# Designing a minibinder for a DoxX family protein

How does a small protein grip a surface made largely of hydrocarbon? This site on a DoxX family protein offers helices rich in leucine, isoleucine and valine, with scattered polar and charged groups. A binder has to cover greasy surface while accommodating groups that are costly to take out of water.

Target: MSKKQTVLRTGLGTLFIGAGIIQATHREFFTALVPEQIAEHGDRVQGAATVALTGIGASFLIPPLNPIARWAATIMLAGTLPAAIDQLRNPEVTEKLGIPTSVVALRIPAQVLVIIGAWYATRKSR

Starting binder, 70 residues: GIFEKVKSVFISVAKNIVDRLKGRNPILGSIAQFLLDQAKKTDNPFALQTYFELIIAVYVLDDDDDDDDD

Modelled complex:
């Protein structure tokens, strides 16, 4: 396994576990970002996302789980892209939460690259 | 609190990535350093996650891997 793969697995594990912890401790903030169409389920969606993020992060750090990690991360990141696009089209919510529009806009290409990185980091898994 | 601990961990891991990038690609290293500086300044939980995610994304772009022997 290359040094780049090791750094990426550590970074991705830290990213996802850290995101899970942050969202667990800022649940109201992140529930506000759930689309209005499913707002009655927003708390459940946010709770499920928190657990999933933490589990995905752990799976990057545990080599036998790396095949699960790449798919779970891909599904999670790709599944949140429509929400990111919606946030760009309707910036009132993100603006009220103090989130710069540039941050929201940059998240889309960042998530595509992180998916690529997740597959690279786990491609030599044995 | 817990947020400050997670932020500290993000900053520590991000700094390692930035230092590696600076040694390999000054342009990507400069971009990653800017993102690290932004992550240090923010108290917004969404922005913090995004800046760290962006630093990882910049590292993915640096595919000139001296250690990639596979």
């Amino acid at each position: 396994m290359s040094k780049k793969q090791t750094v990426l697995r550590t970074g991705l594990g830290t990213l996802f576990i850290g995101a899970g912890i942050i969202q667990a401790t800022h649940r109201e903030f992140f529930t506000a970002l759930v689309p209005e169409q499913i707002a009655e389920h927003g708390d459940r969606v946010q709770g499920a996302a928190t657990v999933a993020l933490t589990g995905i992060g752990a799976s990057f750090l545990i080599p036998p789980l790396n095949p699960i990690a790449r798919w779970a991360a891909t599904i999670m990141l790709a599944g949140t892209l429509p929400a990111a696009i919606d946030q760009l089209r309707n910036p009132e919510v993100t603006e009220k939460l103090g989130i710069p529009t540039s941050v929201v806009a940059l998240r889309i290409p960042a998530q595509v690259l992180v998916i690529i990185g997740a597959w690279y980091a786990t491609r030599k898994s044995r | 609190g817990i947020f400050e601990k997670v932020k500290s961990v993000f900053i520590s891991v991000a700094k390692n990535i930035v230092d590696r990038l600076k040694g390999r690609n000054p342009i990507l290293g400069s971009i990653a350093q800017f993102l690290l500086d932004q992550a240090k300044k923010t108290d917004n939980p969404f922005a913090l996650q995004t800046y760290f995610e962006l630093i990882i994304a910049v590292y993915v772009l640096d595919d000139d891997d001296d250690d990639d022997d596979d």

The structures and all effects on binding are a prediction model's presumably sensible guesses, not measurements.

The binder meets the target with helices 1 and 3, the loop before helix 3 and an acidic tail. Each trial mutates the reference, meaning the best binder so far, and mutations carry forward only when they yield a new reference.

## 1. T50I, Y51M, I56L, A57V

In binder helix 3, Thr50 and Tyr51 touch target Val103, Ile56 meets target Gly11, Leu12 and Leu15, and Ala57 faces target Ala110 and Leu113. What does reshaping this face do?

Prediction: Binding becomes less likely, by the model. All four positions keep their partners, but binder Leu54 loses target Ala110, among other shifts. The new shapes may disturb the fit, though no single mutation can be blamed.

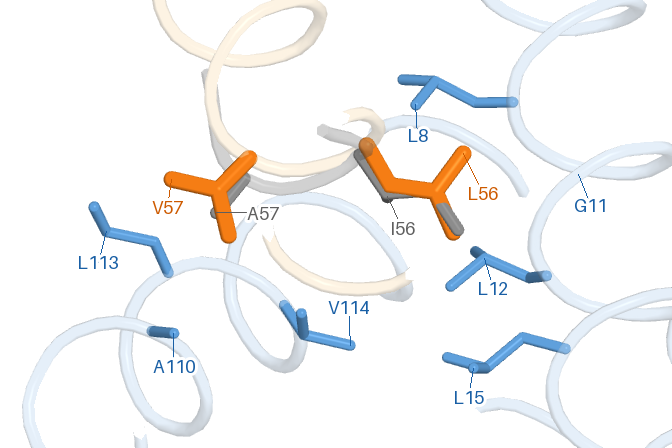
I56L and A57V near target Leu12, Leu15, Ala110 and Leu113, with old side chains gray, new ones orange and target residues blue. Throughout, dashed lines are the polar contacts of just the one model drawn; only those that persist from model to model count as bonds in the text.

## 2. N44V, F46Y, D65Y

The binder's loop residue Asn44 hydrogen-bonds to the backbone of target Leu97 and Gly98, and its tail residue Asp65 to target Tyr120. Phe46, in helix 3, nestles among target Phe29, Phe30, Leu33, Ile99, Val103 and Arg107. Does redistributing polar groups matter?

Prediction: The model finds binding about as likely, so the reference stands. Tyr46 keeps the pocket and adds hydrogen bonds to target Gln87 and Arg107, while positions 44 and 65 lose theirs. Gains and losses may cancel.

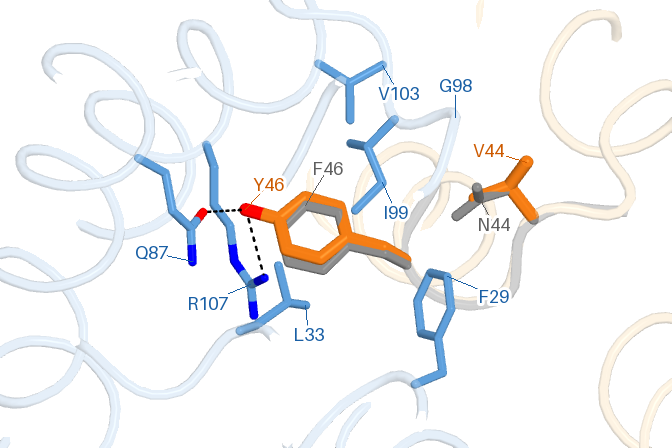
F46Y and N44V near target Phe29, Gln87, Gly98 and Arg107.

## 3. I2P, L21I

Ile2 starts binder helix 1 against target Thr25, while Leu21, farther along, has no lasting target partner. What follows from proline and isoleucine here?

Prediction: This design is more likely to bind, by the model, and becomes the reference. Pro2 still touches target Thr25, and binder Thr50 gains target Arg107. The contacts explain little, though proline's rigid ring may suit the start of a helix.

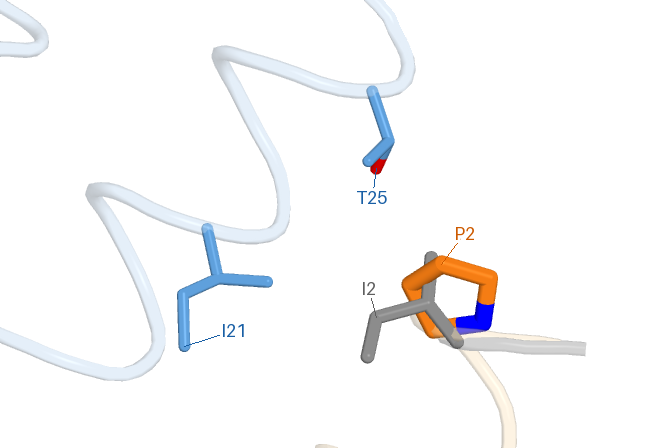
I2P beside target Ile21 and Thr25.

## 4. P2T, L54R

Binder Pro2 rests on target Thr25, and Leu54, in helix 3, on target Leu106 and Ala110. How do polar replacements fare?

Prediction: The modelled chance of binding falls. Thr2 keeps its partner. Arg54 hydrogen-bonds to the backbone of target Ser102 and Val103 but leaves Ala110, and binder Gln49 loses its hydrogen bond to target Gln23. The new bonds may not repay placing a charge against hydrocarbon.

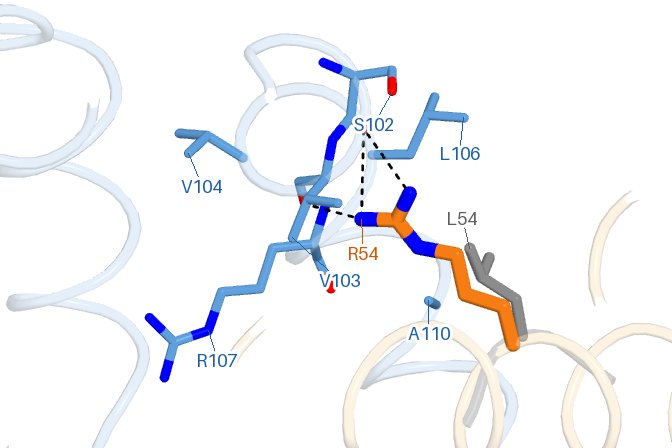
L54R near target Ser102, Val103, Leu106 and Ala110.

## 5. P2L, V60Q

Binder Pro2 touches target Thr25. Val60, late in helix 3, lies on target Gly117, and its backbone bonds to target Lys4. What do longer side chains bring?

Prediction: They leave the design less likely to bind, by the model. Leu2 adds target Ile21 and Gln60 adds target Ile116, while binder Tyr59 loses its backbone bond to target Lys4. Removing proline or setting an amide on greasy surface could be the cost.

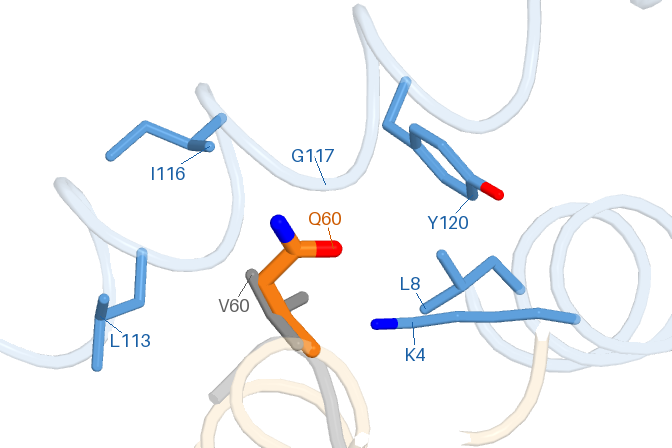
V60Q near target Lys4, Ile116 and Gly117.

## 6. I17L, D63I, D69H

Ile17 in binder helix 1 contacts target Val7, while tail residues Asp63 and Asp69 have no regular partners in the reference. What happens with leucine and two fewer acids?

Prediction: The model rates binding more likely, making this the reference. Ile63 settles against target Lys4 and Tyr120, and binder Asp66 forms a salt bridge with that lysine. Leu17 only grazes target Val7, and His69 stays free. A hydrophobic anchor for the tail is a plausible reason.

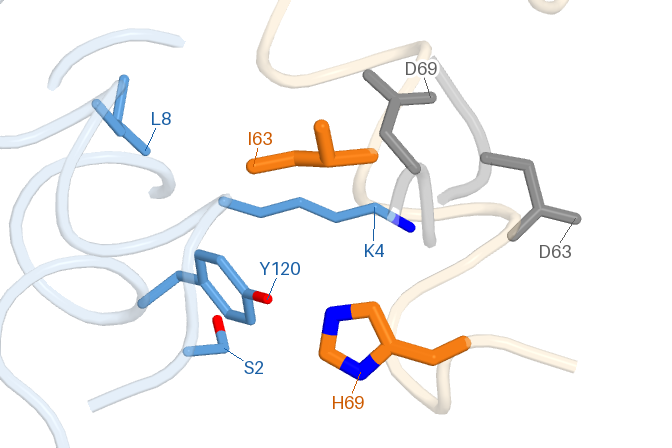
D63I and D69H near target Lys4 and Tyr120, with the old binder laid onto the new pose.

## 7. F46I, Y59E, D66Q

Binder Phe46 fills its pocket, Tyr59 in helix 3 covers target Val7 and Leu8, and Asp66 pairs with target Lys4. What comes of replacing both rings and the acid?

Prediction: Binding is less likely, by the model. Ile46 misses target Val103 and Arg107, Glu59 gives up target Val7, and Gln66 disengages. Any of these losses could contribute.

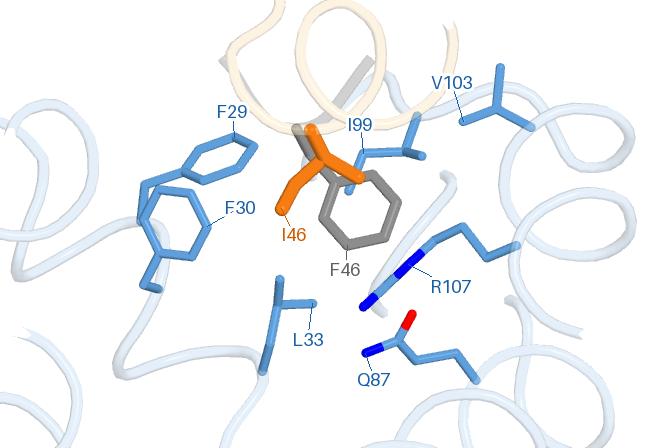
F46I among target Phe29, Phe30, Val103 and Arg107.

## 8. F10W, D67P

Phe10 in binder helix 1 lies across target Thr14, Leu15, Gly18 and Ile22, and the tail's Asp67 hydrogen-bonds to target Tyr120. Do a larger ring and a stiffer tail change anything?

Prediction: The computed likelihood of binding hardly moves, and the reference stays. Trp10 adds target Ala19 and a bond to Thr14's backbone, but binder Gln49 loses target Ala19 and Ile22, and Pro67 lets go. The larger ring may simply take a neighbour's space.

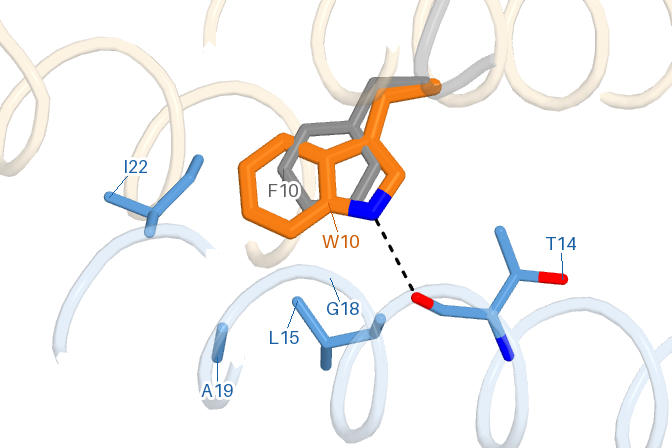
F10W against target Thr14, Gly18, Ala19 and Ile22.

## 9. V13S, R20Y, F46E, D66E

In binder helix 1, Val13 touches target Thr14 and Arg20 touches target Val7. Binder Asp66 pairs with target Lys4, and Phe46's pocket includes target Arg107. How does this set fare, with an acid in the pocket?

Prediction: The design is far less likely to bind, by the model. Glu46 forms a salt bridge with target Arg107 but abandons Phe30, Leu33 and Val103. Ser13 and Glu66 keep their partners, and Tyr20 shifts to target Lys4. Charge in a mostly hydrophobic pocket is the likeliest cause, though it is not tested alone.

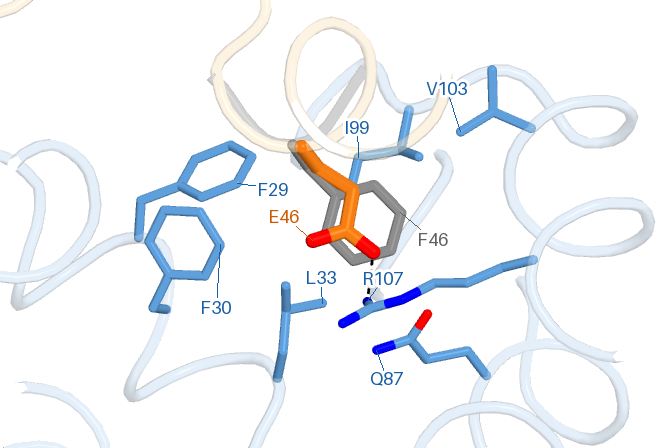
F46E among target Phe29, Phe30, Leu33 and Arg107.

## 10. N16D, L61K

Asn16 in binder helix 1 has no settled target contact, while Leu61 in helix 3 touches target Leu113. What do charges do here?

Prediction: Binding is about equally likely in the model, and neither mutation is kept. Neither new side chain holds the target, suggesting that Leu61's contact is dispensable.

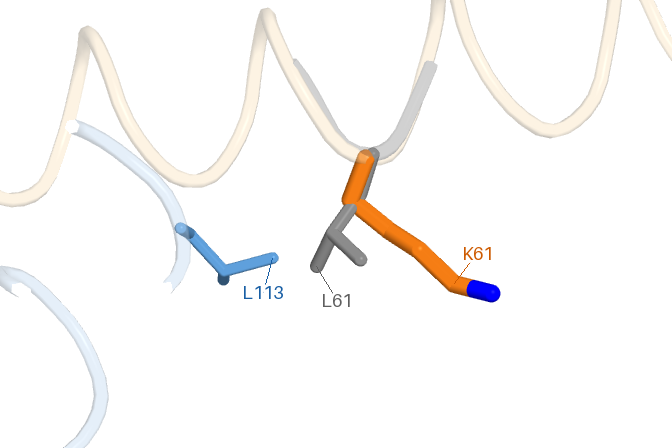
L61K beside target Leu113.

## 11. V6T, A39L, D62A, D65Y

Val6 in binder helix 1 meets target Gly18, Ile21 and Ile22. The binder's Ala39 (helix 2), Asp62 (helix 3) and Asp65 (tail) currently lack persistent partners. Does changing these four shift the balance?

Prediction: By the model, binding becomes more likely, and this is the new reference. Tyr65 leans on target Tyr120, Thr6 drops target Ile21, and Leu39 and Ala62 remain unengaged. Tail packing, reduced charge or steadier helices might help. D65Y also appears in trial 2 without a net gain, so it cannot simply take the credit.

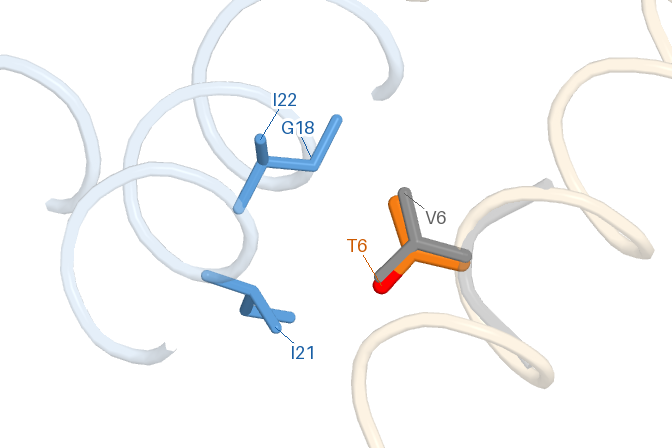
V6T beside target Gly18, Ile21 and Ile22.

## 12. F3V, E53D, L54F, Y59F

Phe3 in binder helix 1 touches target Ile22 and His26. In helix 3, Glu53 spans target Leu15, Ala110 and Val114, Leu54 meets target Leu106 and Ala110, and Tyr59 covers target Val7 and Leu8. What does resizing them do?

Prediction: It lowers the modelled likelihood of binding. Asp53 reaches only target Leu15, and Val3 trades target Ile22 for Thr25. Phe54 adds target Pro109, while Phe59 keeps its partners. The shorter reach at 53 may matter.

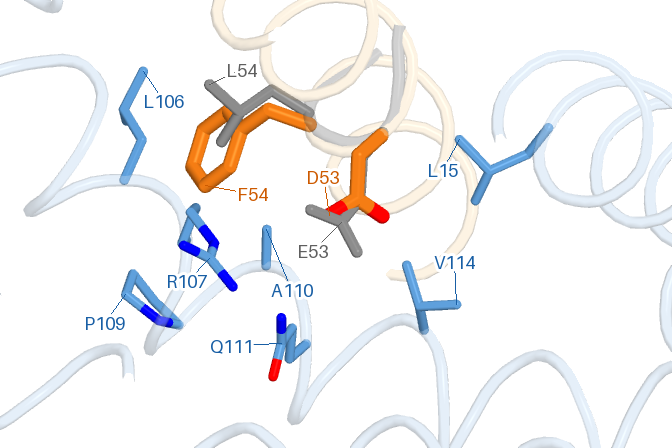
E53D and L54F near target Leu15, Pro109, Ala110 and Val114.

## 13. N44D, F46A, E53Q

Binder Asn44 bonds to the target backbone, Phe46 occupies its pocket, and Glu53 bridges target helices. What if amides and acids are exchanged and the ring removed?

Prediction: The model judges this design less likely to bind. Asp44 loses the hydrogen bonds, Ala46 retains only target Phe29 and Phe30, and Gln53 only target Leu15. An emptied pocket probably contributes, but all three positions lose contact.

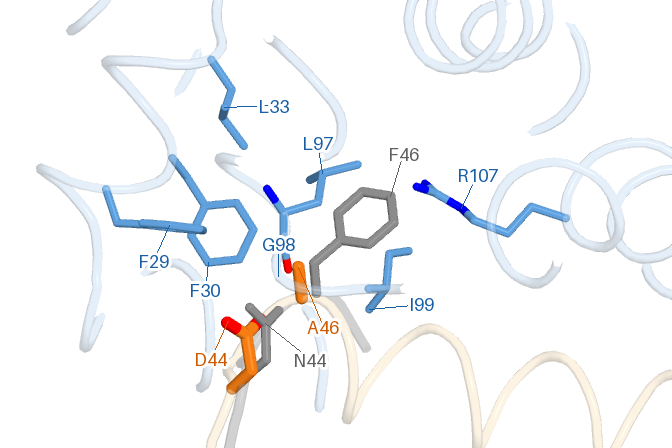
F46A and N44D near target Phe29, Phe30, Leu97 and Gly98.

## 14. K5A, R20E, R24S, D68H

In binder helix 1, Lys5 is free, Arg20 touches target Val7, and Arg24 lies against the similarly charged target Lys4. The tail's Asp68 brushes target Ser2, Lys4, Tyr120 and Arg123. How does a less positive helix fare?

Prediction: Binding is less likely, by the model. Ser24 and His68 disengage, Glu20 keeps target Val7, and binder Tyr65 leaves target Tyr120. A rearranged tail may outweigh the relief from repulsion.

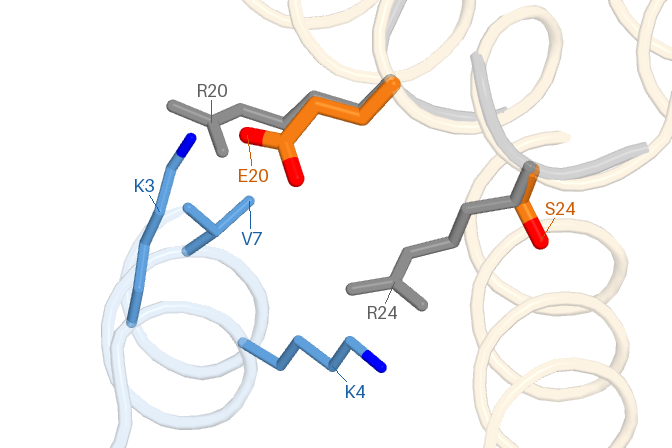
R20E and R24S near target Lys4 and Val7.

## 15. F3Q, F52Y, L54Y

Binder Phe3 contacts target Ile22 and His26. In helix 3, Phe52 covers target Thr14 and Leu15, and Leu54 target Leu106 and Ala110. What do hydrogen-bonding side chains offer here?

Prediction: The computed chance of binding drops. Gln3 bonds to target His26 and both tyrosines bond to target backbone, yet binder Phe10, Gln49 and Glu53 each lose some packing. The new bonds may merely replace bonds to water while disturbing the fit.

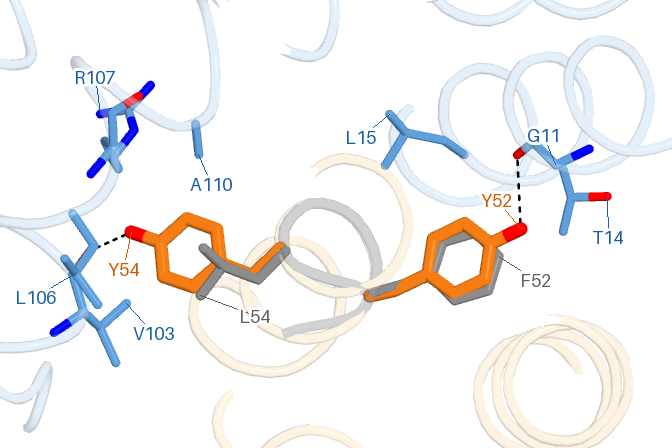
L54Y and F52Y near target Gly11, Leu15, Val103 and Arg107.

## 16. P2S, F10I, F46V, D68G

Binder Pro2 touches target Thr25, Phe10 lies over target Gly18 and its neighbours, Phe46 sits in its pocket, and Asp68 skims the site's edge. What results from shrinking all four?

Prediction: This version is less likely to bind, according to the model. Ser2 and Ile10 make only glancing contact, Gly68 has no regular partner, and Val46 loses target Leu33, Val103 and Arg107. Smaller branched side chains probably cannot cover what the rings do.

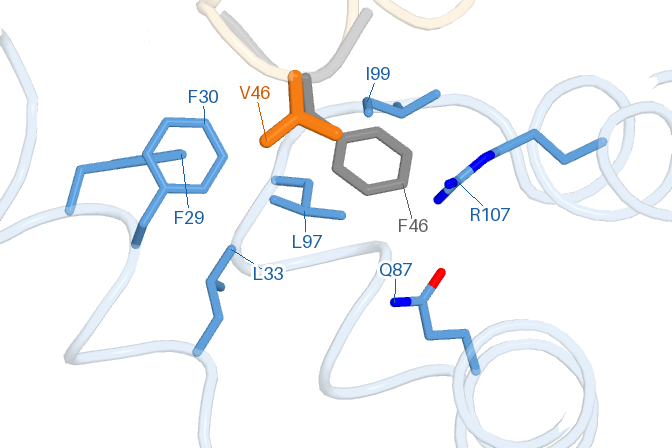
F46V among target Phe29, Leu33, Ile99 and Arg107.

## 17. F52I, E53D

Binder Phe52 rests on target Thr14 and Leu15, and Glu53 on target Leu15, Ala110 and Val114. How do shorter side chains do at these neighbouring positions?

Prediction: They make binding less likely, by the model. Ile52 just grazes target Leu15, which is also Asp53's only partner. As in trial 12, lost reach is a reasonable explanation.

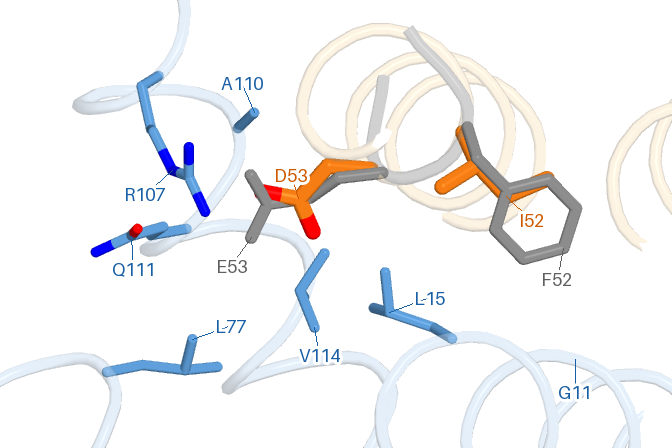
E53D and F52I near target Leu15, Ala110 and Val114.

## What this target wants from a binder

The best design comes from trial 11 and carries I2P, V6T, I17L, L21I, A39L, D62A, D63I, D65Y and D69H. By the model, it is far more likely to bind than the starting design, and its interface is predicted with confidence.

Final binder: GPFEKTKSVFISVAKNLVDRIKGRNPILGSIAQFLLDQLKKTDNPFALQTYFELIIAVYVLAIDYDDDHD

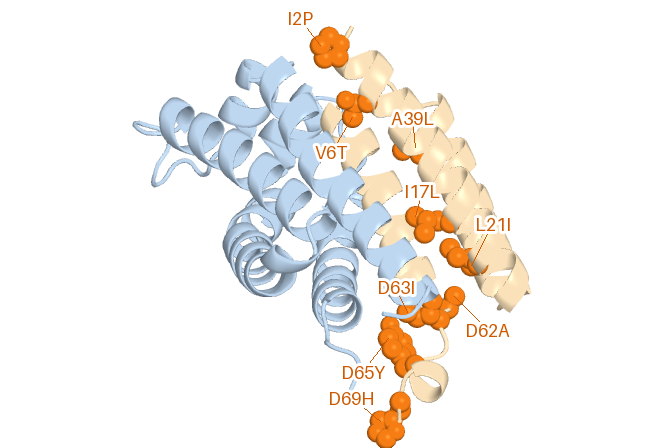
The final complex, with the target pale blue, the binder pale orange and side chains that differ from the start as orange spheres.

Because mutations come in groups, preferences at single positions are inferences. The predictions favor an aromatic ring at binder position 46, between target Phe30 and Arg107, and rings at 10 and 52, around target Thr14 and Leu15. They favor keeping the reach of binder Glu53, the hydrophobic Phe3, Leu54, Ile56 and Val60, and the hydrogen-bonding amides of Asn44 and Gln49. At the binder's ends, they favor Pro2 and a less acidic tail, with Ile63 and Tyr65 against target Tyr120.

The predictions disfavor a small or acidic residue at binder position 46, shorter side chains at 52 and 53, and new hydrogen bonds that come at the expense of hydrophobic packing.